# Side-chain swaps in a minibinder against a bacterial PAS domain

The target was a bacterial PAS domain-containing protein, possibly a single domain of a longer chain. Its site combined a helical stretch near the N-terminus with the face of a β-sheet and nearby loops. The starting binder had 75 residues and met this site with two helices. All structures and changes in binding described here came from computation, not experiment.

Target sequence: MKFREKMKELEIQDALEYTERIINTMHDPLIILYEDLKVALASRSFYQAFDVKPEETEGQFIYDLGNFQWDILKLRQLLEEILPRTESFDNFEVEHDFPGIGKRIMSLNACRFYLEANRTKLIIITIKDITDRKMIDSLRNKVMELEERLKKYPENPH

Starting binder: SDEERRLRRLRRAYRIAYIAAVIAVLSAVFLLLDPNATPEERAERREELREIVEEGEEIIERGRREIREAERRAR

The two are predicted to dock like this:
């Protein structure tokens, strides 16, 4: 049963509203998964950044999103190999070419937590687009290299 | 640069606070899903959820303002 439908069935839609209010306060995309990697809920910025809709996302495996464009080898490594061995992992970089959006470099921060009251294991993933930062860093490094070379030549020609 | 390093630390602290707030809200929501709760317990948990959300929103908004101010100083 989808998280949204569970809240409706128990007549606690105000709890869903509160949950959405808090996750939508941040600009970085956020997605919440169950332990089986099905999507429980995602932030508005997630849907906007990756051009997917809530009705096509909630309850689906994360790898199936956007007609399987999220079936990414590095993402599988994080969710199936790394994260099960730890409570969290920060700054996991994934480069991927999203149709209609283009090539992006993303920094993922993931954590697992256990909700004792309902015996539910969840995964929270935040995603930061660092494509522009990577390009700027690369250019800055090139500028520093050129400055080092120029110091070598002009001061001591002999 | 020192300003870039300071801003990075501030953004990291803000992200941690945001995730902590999300976890706190989810914990409170899942307590509302407890089928063994009495109506009185549900009412209390619903009020606690409201308080947790309001506190979380205030902390997040304050952190956002601090980051915007730090970004202006770094210019």
């Amino acid at each position: 049963m989808k998280f949204r439908e569970k809240m409706k069935e128990l007549e606690i839609q105000d709890a869903l509203e509160y949950t959405e209010r808090i996750i939508n306060t941040m600009h970085d995309p956020l997605i919440i998964l169950y332990e089986d990697l099905k999507v429980a809920l995602a932030s508005r910025s997630f849907y906007q950044a990756f051009d997917v809709k809530p009705e096509e996302t909630e309850g689906q495996f994360i790898y199936d999103l956007g007609n399987f464009q999220w079936d990414i080898l590095k993402l599988r490594q994080l969710l199936e190999e790394i994260l099960p061995r730890t409570e969290s992992f920060d700054n996991f970089e994934v480069e991927h070419d999203f149709p209609g959006i283009g090539k992006r470099i993303m920094s993922l921060n993931a954590c697992r937590f256990y909700l004792e009251a309902n015996r539910t294991k969840l995964i929270i993933i935040t995603i930061k687009d660092i494509t522009d930062r990577k390009m700027i860093d690369s250019l800055r490094n090139k500028v520093m290299e050129l400055e080092e070379r120029l110091k070598k030549y002009p001061e001591n020609p002999h | 640069s020192d300003e870039e390093r300071r801003l990075r630390r501030l953004r990291r602290a803000y992200r941690i606070a945001y995730i902590a707030a999300v976890i706190a809200v989810l914990s409170a929501v899942f307590l509302l899903l407890d089928p063994n709760a009495t109506p009185e317990e549900r009412a209390e948990r619903r009020e606690e959820l409201r308080e947790i959300v309001e506190e979380g929103e205030e902390i997040i908004e304050r952190g956002r303002r601090e980051i915007r101010e730090a970004e202006r100083r770094a210019r």

Each step was applied to, and compared with, the best design so far, called the parent.

## Step 1: F30G/L49S

Binder F30, in the first helix, lay among target F3, L115, N118, T120 and L122, while L49, in the second, met target A15 and Y18. Predicted affinity fell sharply. No reliable complex emerged, probably because nonpolar bulk had been stripped from both helices at once.

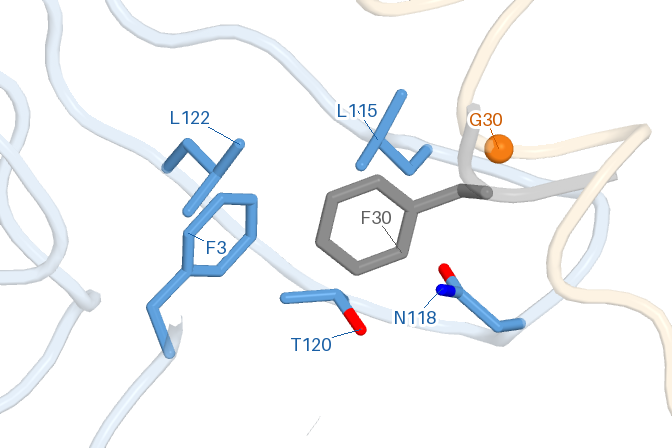
F30G beside target F3, L115, N118, T120 and L122, with the old side chain gray, the new one orange and target residues blue. In every panel, a dashed line is a polar contact in that particular model; the text follows the consensus of the predictions, so the two can differ.

## Step 2: I23F/I60H

Binder I23 rested on target F113 and I124 in the sheet, and I60 on target I22 and T25. The pair was predicted to weaken binding greatly. The binder could not be placed with confidence; either ring may have fitted poorly where isoleucine had been.

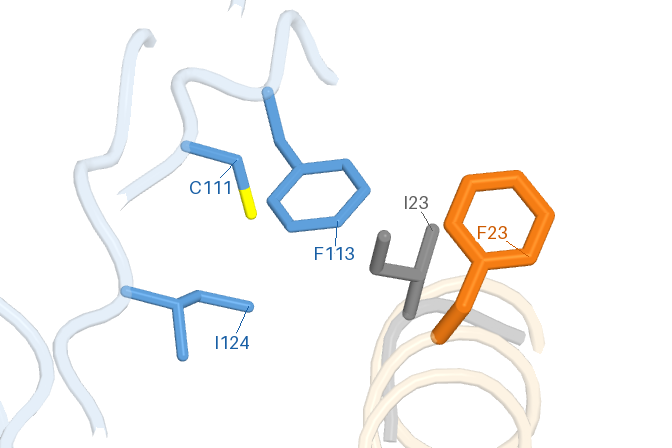
I23F with target C111, F113 and I124.

## Step 3: V25I/L32F

Binder V25 sat against target T19 and I22, whereas L32 only grazed target I12 and A15. Predicted affinity was far lower. The binding mode became uncertain. Both swaps added bulk, so crowding against the target's helical stretch was one possible cause.

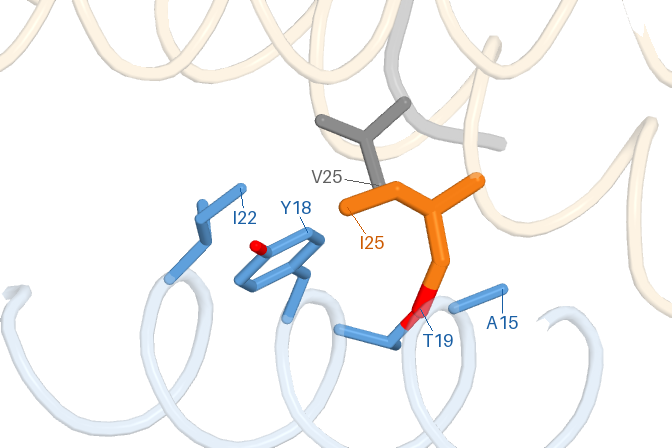
V25I with target A15, Y18, T19 and I22.

## Step 4: I23Q/A28N

Binder I23 contacted target F113 and I124, and A28 had no lasting partner on the target. Together the swaps were predicted to strengthen binding, and this design became the parent. Q23 kept only F113, N28 stayed out of steady contact, and binder F30 lost target L122. These contacts did not explain the gain, and neither swap could be credited alone.

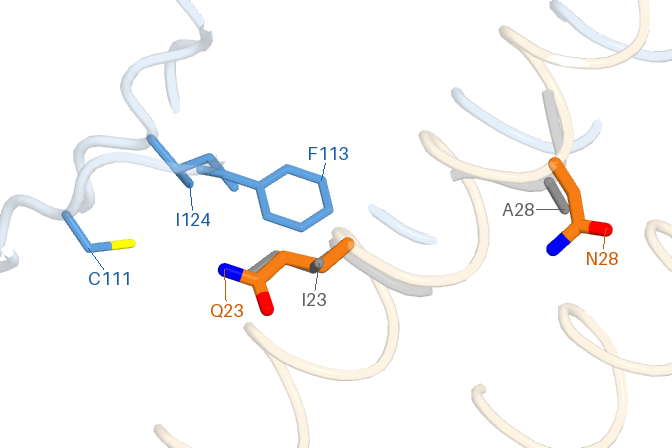
I23Q/A28N with target C111, F113 and I124.

## Step 5: L49D/R50M

Binder L49 covered target A15 and Y18, and R50 also leaned on that tyrosine. Predicted affinity fell steeply. Both new residues still reached Y18, but the A15 contact vanished, as did a hydrogen bond from binder R46 to the target E11 backbone. A carboxylate probably suited this nonpolar patch poorly, although R50M may have contributed.

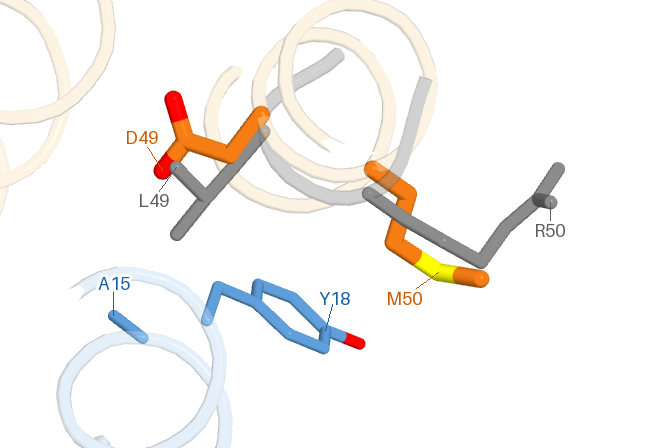
L49D/R50M with target A15 and Y18.

## Step 6: Q23D/L49Q

Binder Q23 lay on target F113, and L49 on target A15 and Y18. These swaps were predicted to impair binding severely. No dependable arrangement was found. Burying a charge beside F113 could have been costly, as could making position 49 polar, a feature shared with steps 1 and 5.

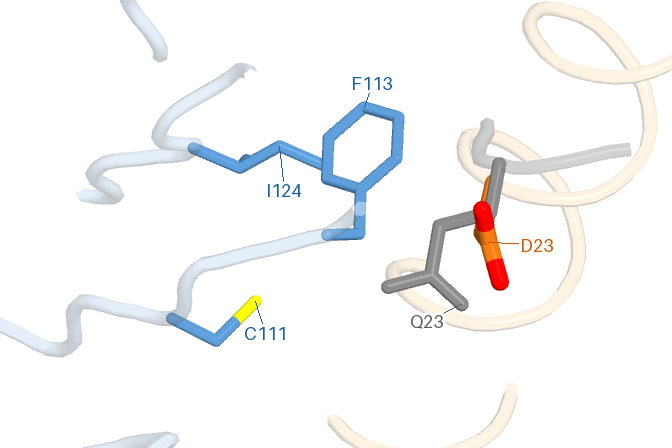
Q23D with target C111, F113 and I124.

## Step 7: F30Y/E57D

Binder F30 nestled among target F3, L115, N118 and T120, and E57 formed a salt bridge with target R21. Predicted affinity was much lower. The complex was too uncertain for contacts to be read. The added hydroxyl may have lacked room or a partner, and the shorter acid may have reached R21 less comfortably.

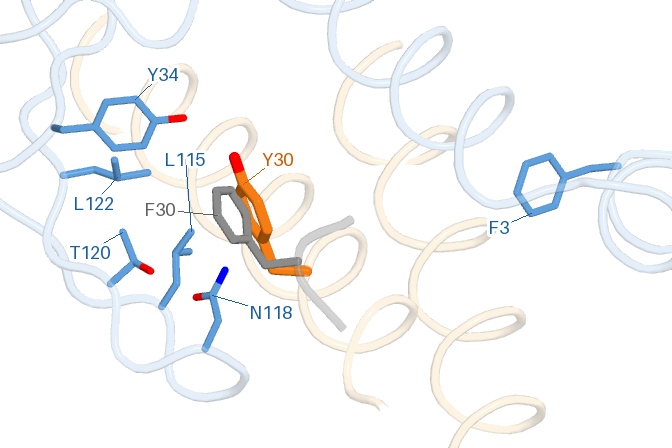
F30Y with target F3, Y34, L115, N118, T120 and L122.

## Step 8: S27T

Binder S27, in the first helix, made only glancing contact with target F113 and L115. Predicted affinity rose, and T27 was carried forward. Its contact remained light, while binder R64 gained packing against target H27. The extra methyl group may have filled a little space over the sheet, though the contacts offered limited evidence.

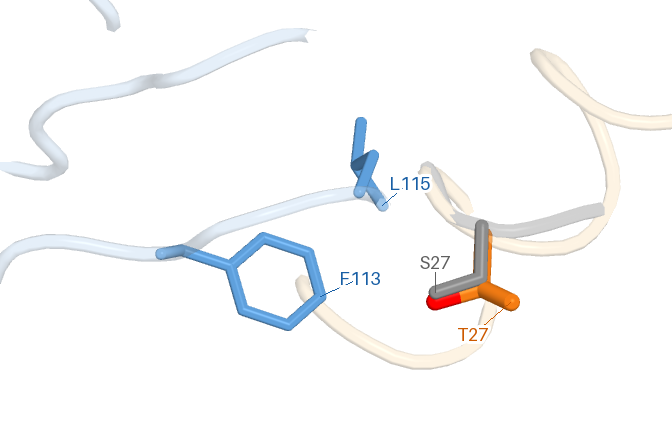
S27T with target F113 and L115.

## Step 9: E71R

Binder E71, late in the second helix, had no persistent target contact. Reversing its charge left predicted affinity essentially unchanged, so the parent was kept. R71 likewise found no partner, consistent with a position outside the interface.

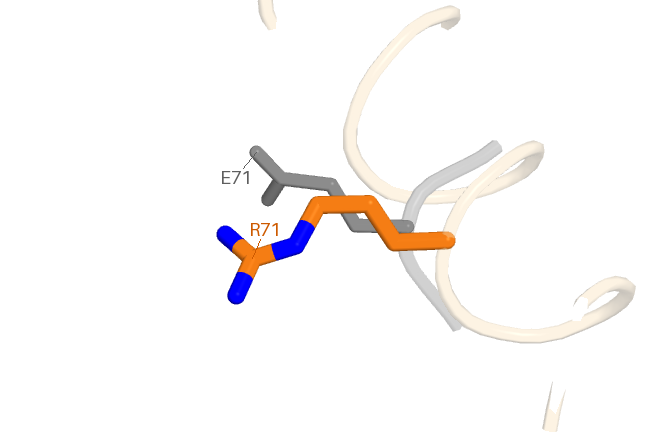
E71R, with no target residue near enough to be drawn.

## Step 10: E61R

Binder E61 brushed target T25. The swap was predicted to make little difference to binding and was not retained. R61 made no regular contact, and although binder V22 picked up target I22, position 61 seemed peripheral.

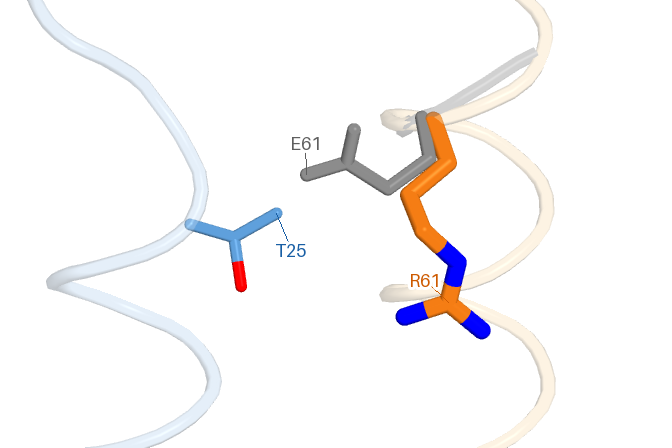
E61R with target T25.

## Step 11: A21P

Binder A21, within the first helix, touched target I22. Proline here was predicted to weaken binding. It kept that contact, but binder R15 lost target D90 and N109, and binder Y18 lost its hydrogen bond to the target I23 backbone. Proline cannot donate a backbone hydrogen bond and may have distorted the helix, displacing these residues.

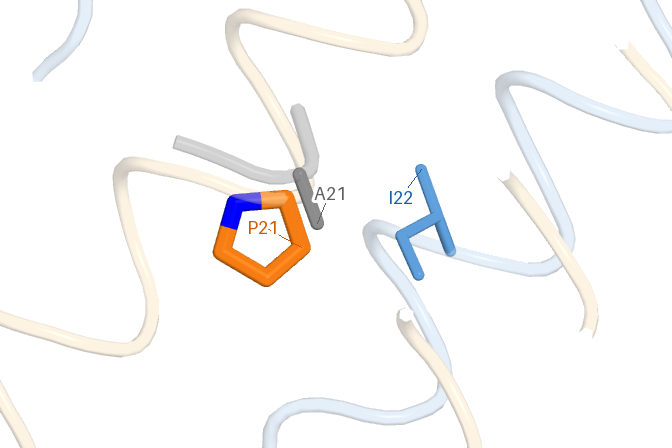
A21P with target I22.

## Step 12: L26V/T27I

Binder L26 reached target I32 and F113 on the sheet, with T27 skimming target F113 and L115. Predicted affinity fell by a wide margin. I27 settled against L115, but V26 no longer reached I32, and binder V53 and R64 lost packing with target R21 and H27, respectively. Valine was probably too short, though the bulkier I27 may also have shifted the helix.

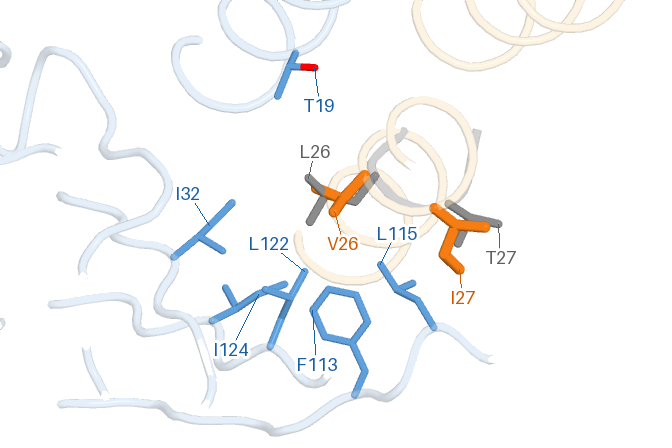
L26V/T27I with target T19, I32, F113, L115, L122 and I124.

## Step 13: L26F

This swap also replaced binder L26, the partner of target I32 and F113. Predicted affinity was lower. F26 kept both and added target F3, T19 and L122, while binder R64 lost its packing on target H27. The ring may have overfilled a space that leucine fitted, so that wider contact brought no benefit.

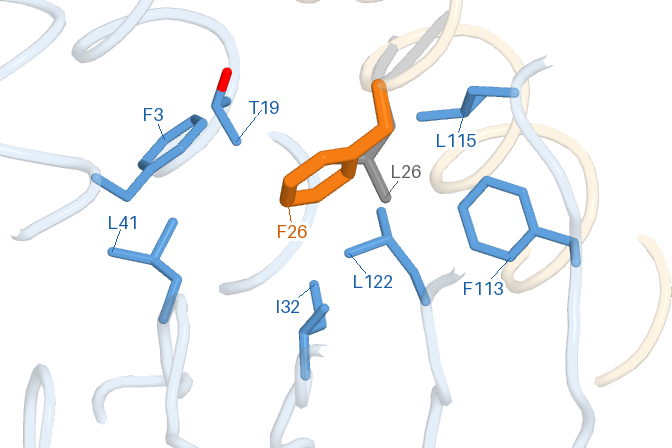
L26F with target F3, T19, I32, L41, F113, L115 and L122.

## Step 14: R46D

Binder R46, in the second helix, lay against target D14, formed a salt bridge with it and hydrogen-bonded to the target E11 backbone. Aspartate was predicted to impair binding. Those interactions gave way to a like-charge pairing with D14, and binder F30 lost target T120. Replacing attraction with repulsion was the likely cause.

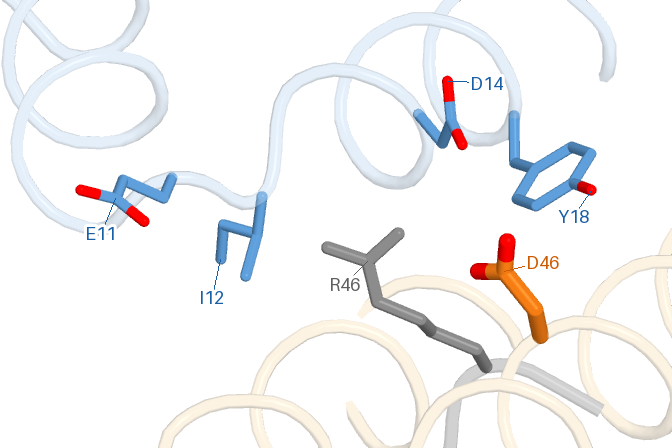
R46D with target E11, I12, D14 and Y18.

## Step 15: R46K/E57D

Binder R46 engaged target E11 and D14, while E57 paired with target R21 and touched T25. Predicted affinity fell markedly. K46 kept the E11 hydrogen bond and met target I12 but lost D14; D57 held its salt bridge but lost T25. Binder R64 also lost packing with target H27. Both charges were preserved, suggesting that reach and shape mattered at one or both positions.

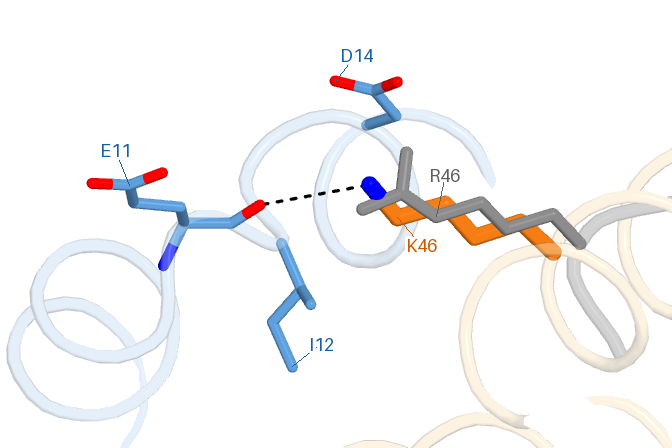
R46K with target E11, I12 and D14.

## Step 16: V29N/R46Y

Binder V29 sat among target F3, M7 and A15, and R46 held target E11 and D14. The combination was predicted to weaken binding drastically. N29 hydrogen-bonded to target T19 and the A15 backbone but lost F3 and M7. Y46 merely skirted E11 and I12, and binder L33 lost target I12. The new hydrogen bonds apparently could not repay the lost nonpolar contacts and salt bridge.

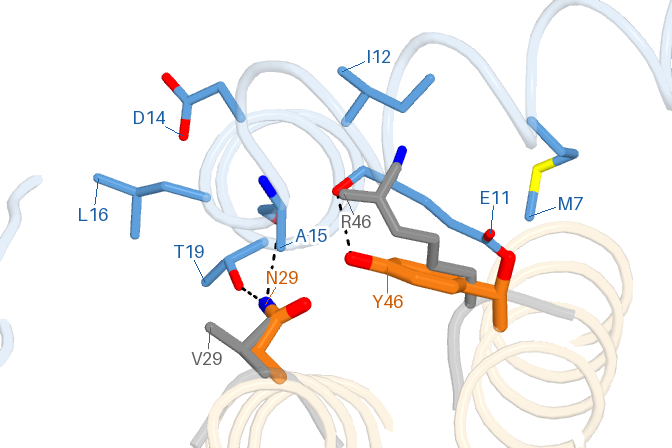
V29N/R46Y with target M7, E11, I12, D14, A15, L16 and T19.

## Step 17: R64Q

Binder R64, in the second helix, lay against target H27 and hydrogen-bonded to it. Predicted affinity was higher with glutamine, making this design the parent. Q64 hydrogen-bonded to the backbone of target T25 and H27 and nestled against M26 and H27. Its compact amide, both donor and acceptor, probably matched this loop better. That seemingly outweighed the loss of binder R46's bond to target E11 and the approach of binder R11 to the like-charged target K128.

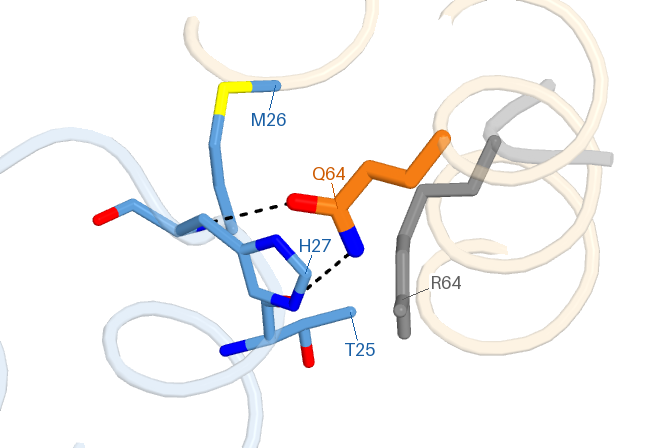
R64Q with target T25, M26 and H27.

## Step 18: L33W

Binder L33, in the first helix, fitted among target K6, M7, L10 and I12. With tryptophan, predicted affinity fell. W33 retained only L10, although binder R46 regained target E11 and binder E61 met target T25. The rigid indole was probably too large for the leucine's niche.

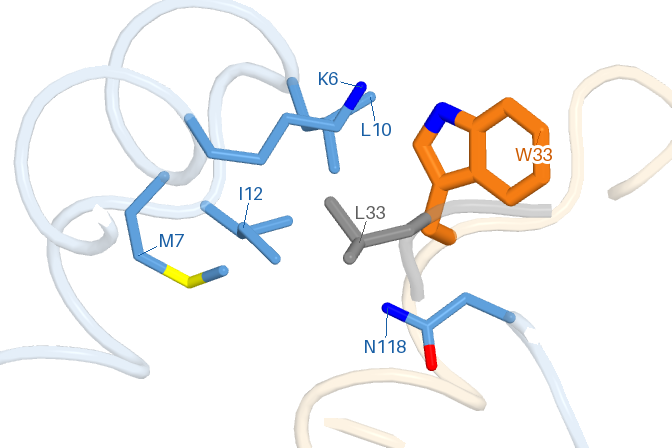
L33W with target K6, M7, L10, I12 and N118.

## Step 19: F30H

Binder F30 was flanked by target F3, L115, N118 and T120. Histidine was predicted to impair binding heavily. H30 kept L115 and N118 but lost F3 and T120, while binder L32 gained target I12. This lone swap suggested that the pocket favored a fully nonpolar ring, in keeping with the paired glycine and tyrosine swaps.

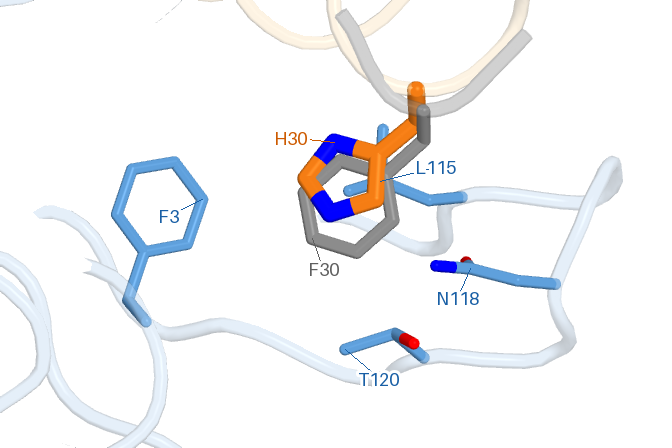
F30H with target F3, L115, N118 and T120.

## Final design: I23Q/S27T/A28N/R64Q

The best design was that of step 17. Its predicted affinity was far higher than the starting binder's, and its interface was modelled with confidence.

Final binder: SDEERRLRRLRRAYRIAYIAAVQAVLTNVFLLLDPNATPEERAERREELREIVEEGEEIIERGQREIREAERRAR

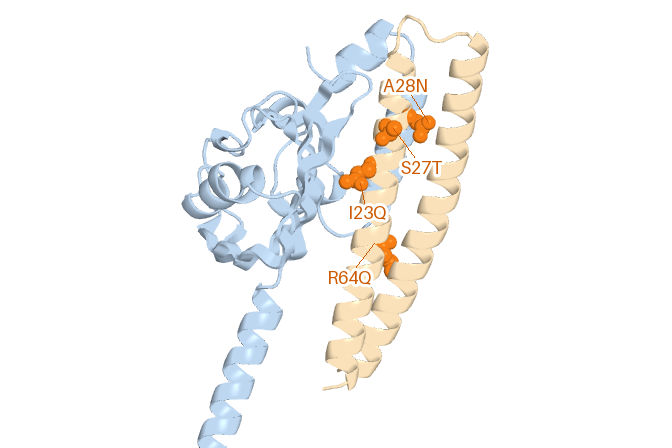
The final complex, with the target pale blue, the binder pale orange and side chains that differ from the start as orange spheres.

## What the target wants from a binder

The predictions favored a closely fitted nonpolar core on the binder's first helix: leucine at 26 against target I32 and F113, phenylalanine at 30 between target F3 and L115, and leucine at 33 by target M7 and L10. Paired swaps also supported, less directly, valines at 25 and 29 and leucine at 49 over target A15 and Y18. Threonine was preferred to serine at 27, where it lay on target L115 in the final model. Q23 and N28 were favored as a pair.

Around this core, the predictions favored arginine at binder position 46 opposite target D14 and glutamine at 64 along the backbone of target T25 and H27. Glutamate at 57, facing target R21, also appeared worth keeping, though it was never changed alone. Binder positions 61 and 71 tolerated charge reversal.

The swaps to avoid, by these predictions, were large rings at binder positions 26 and 33, polar replacements at 30 and probably 29 and 49, an acid facing target D14, and proline at 21 within the first helix.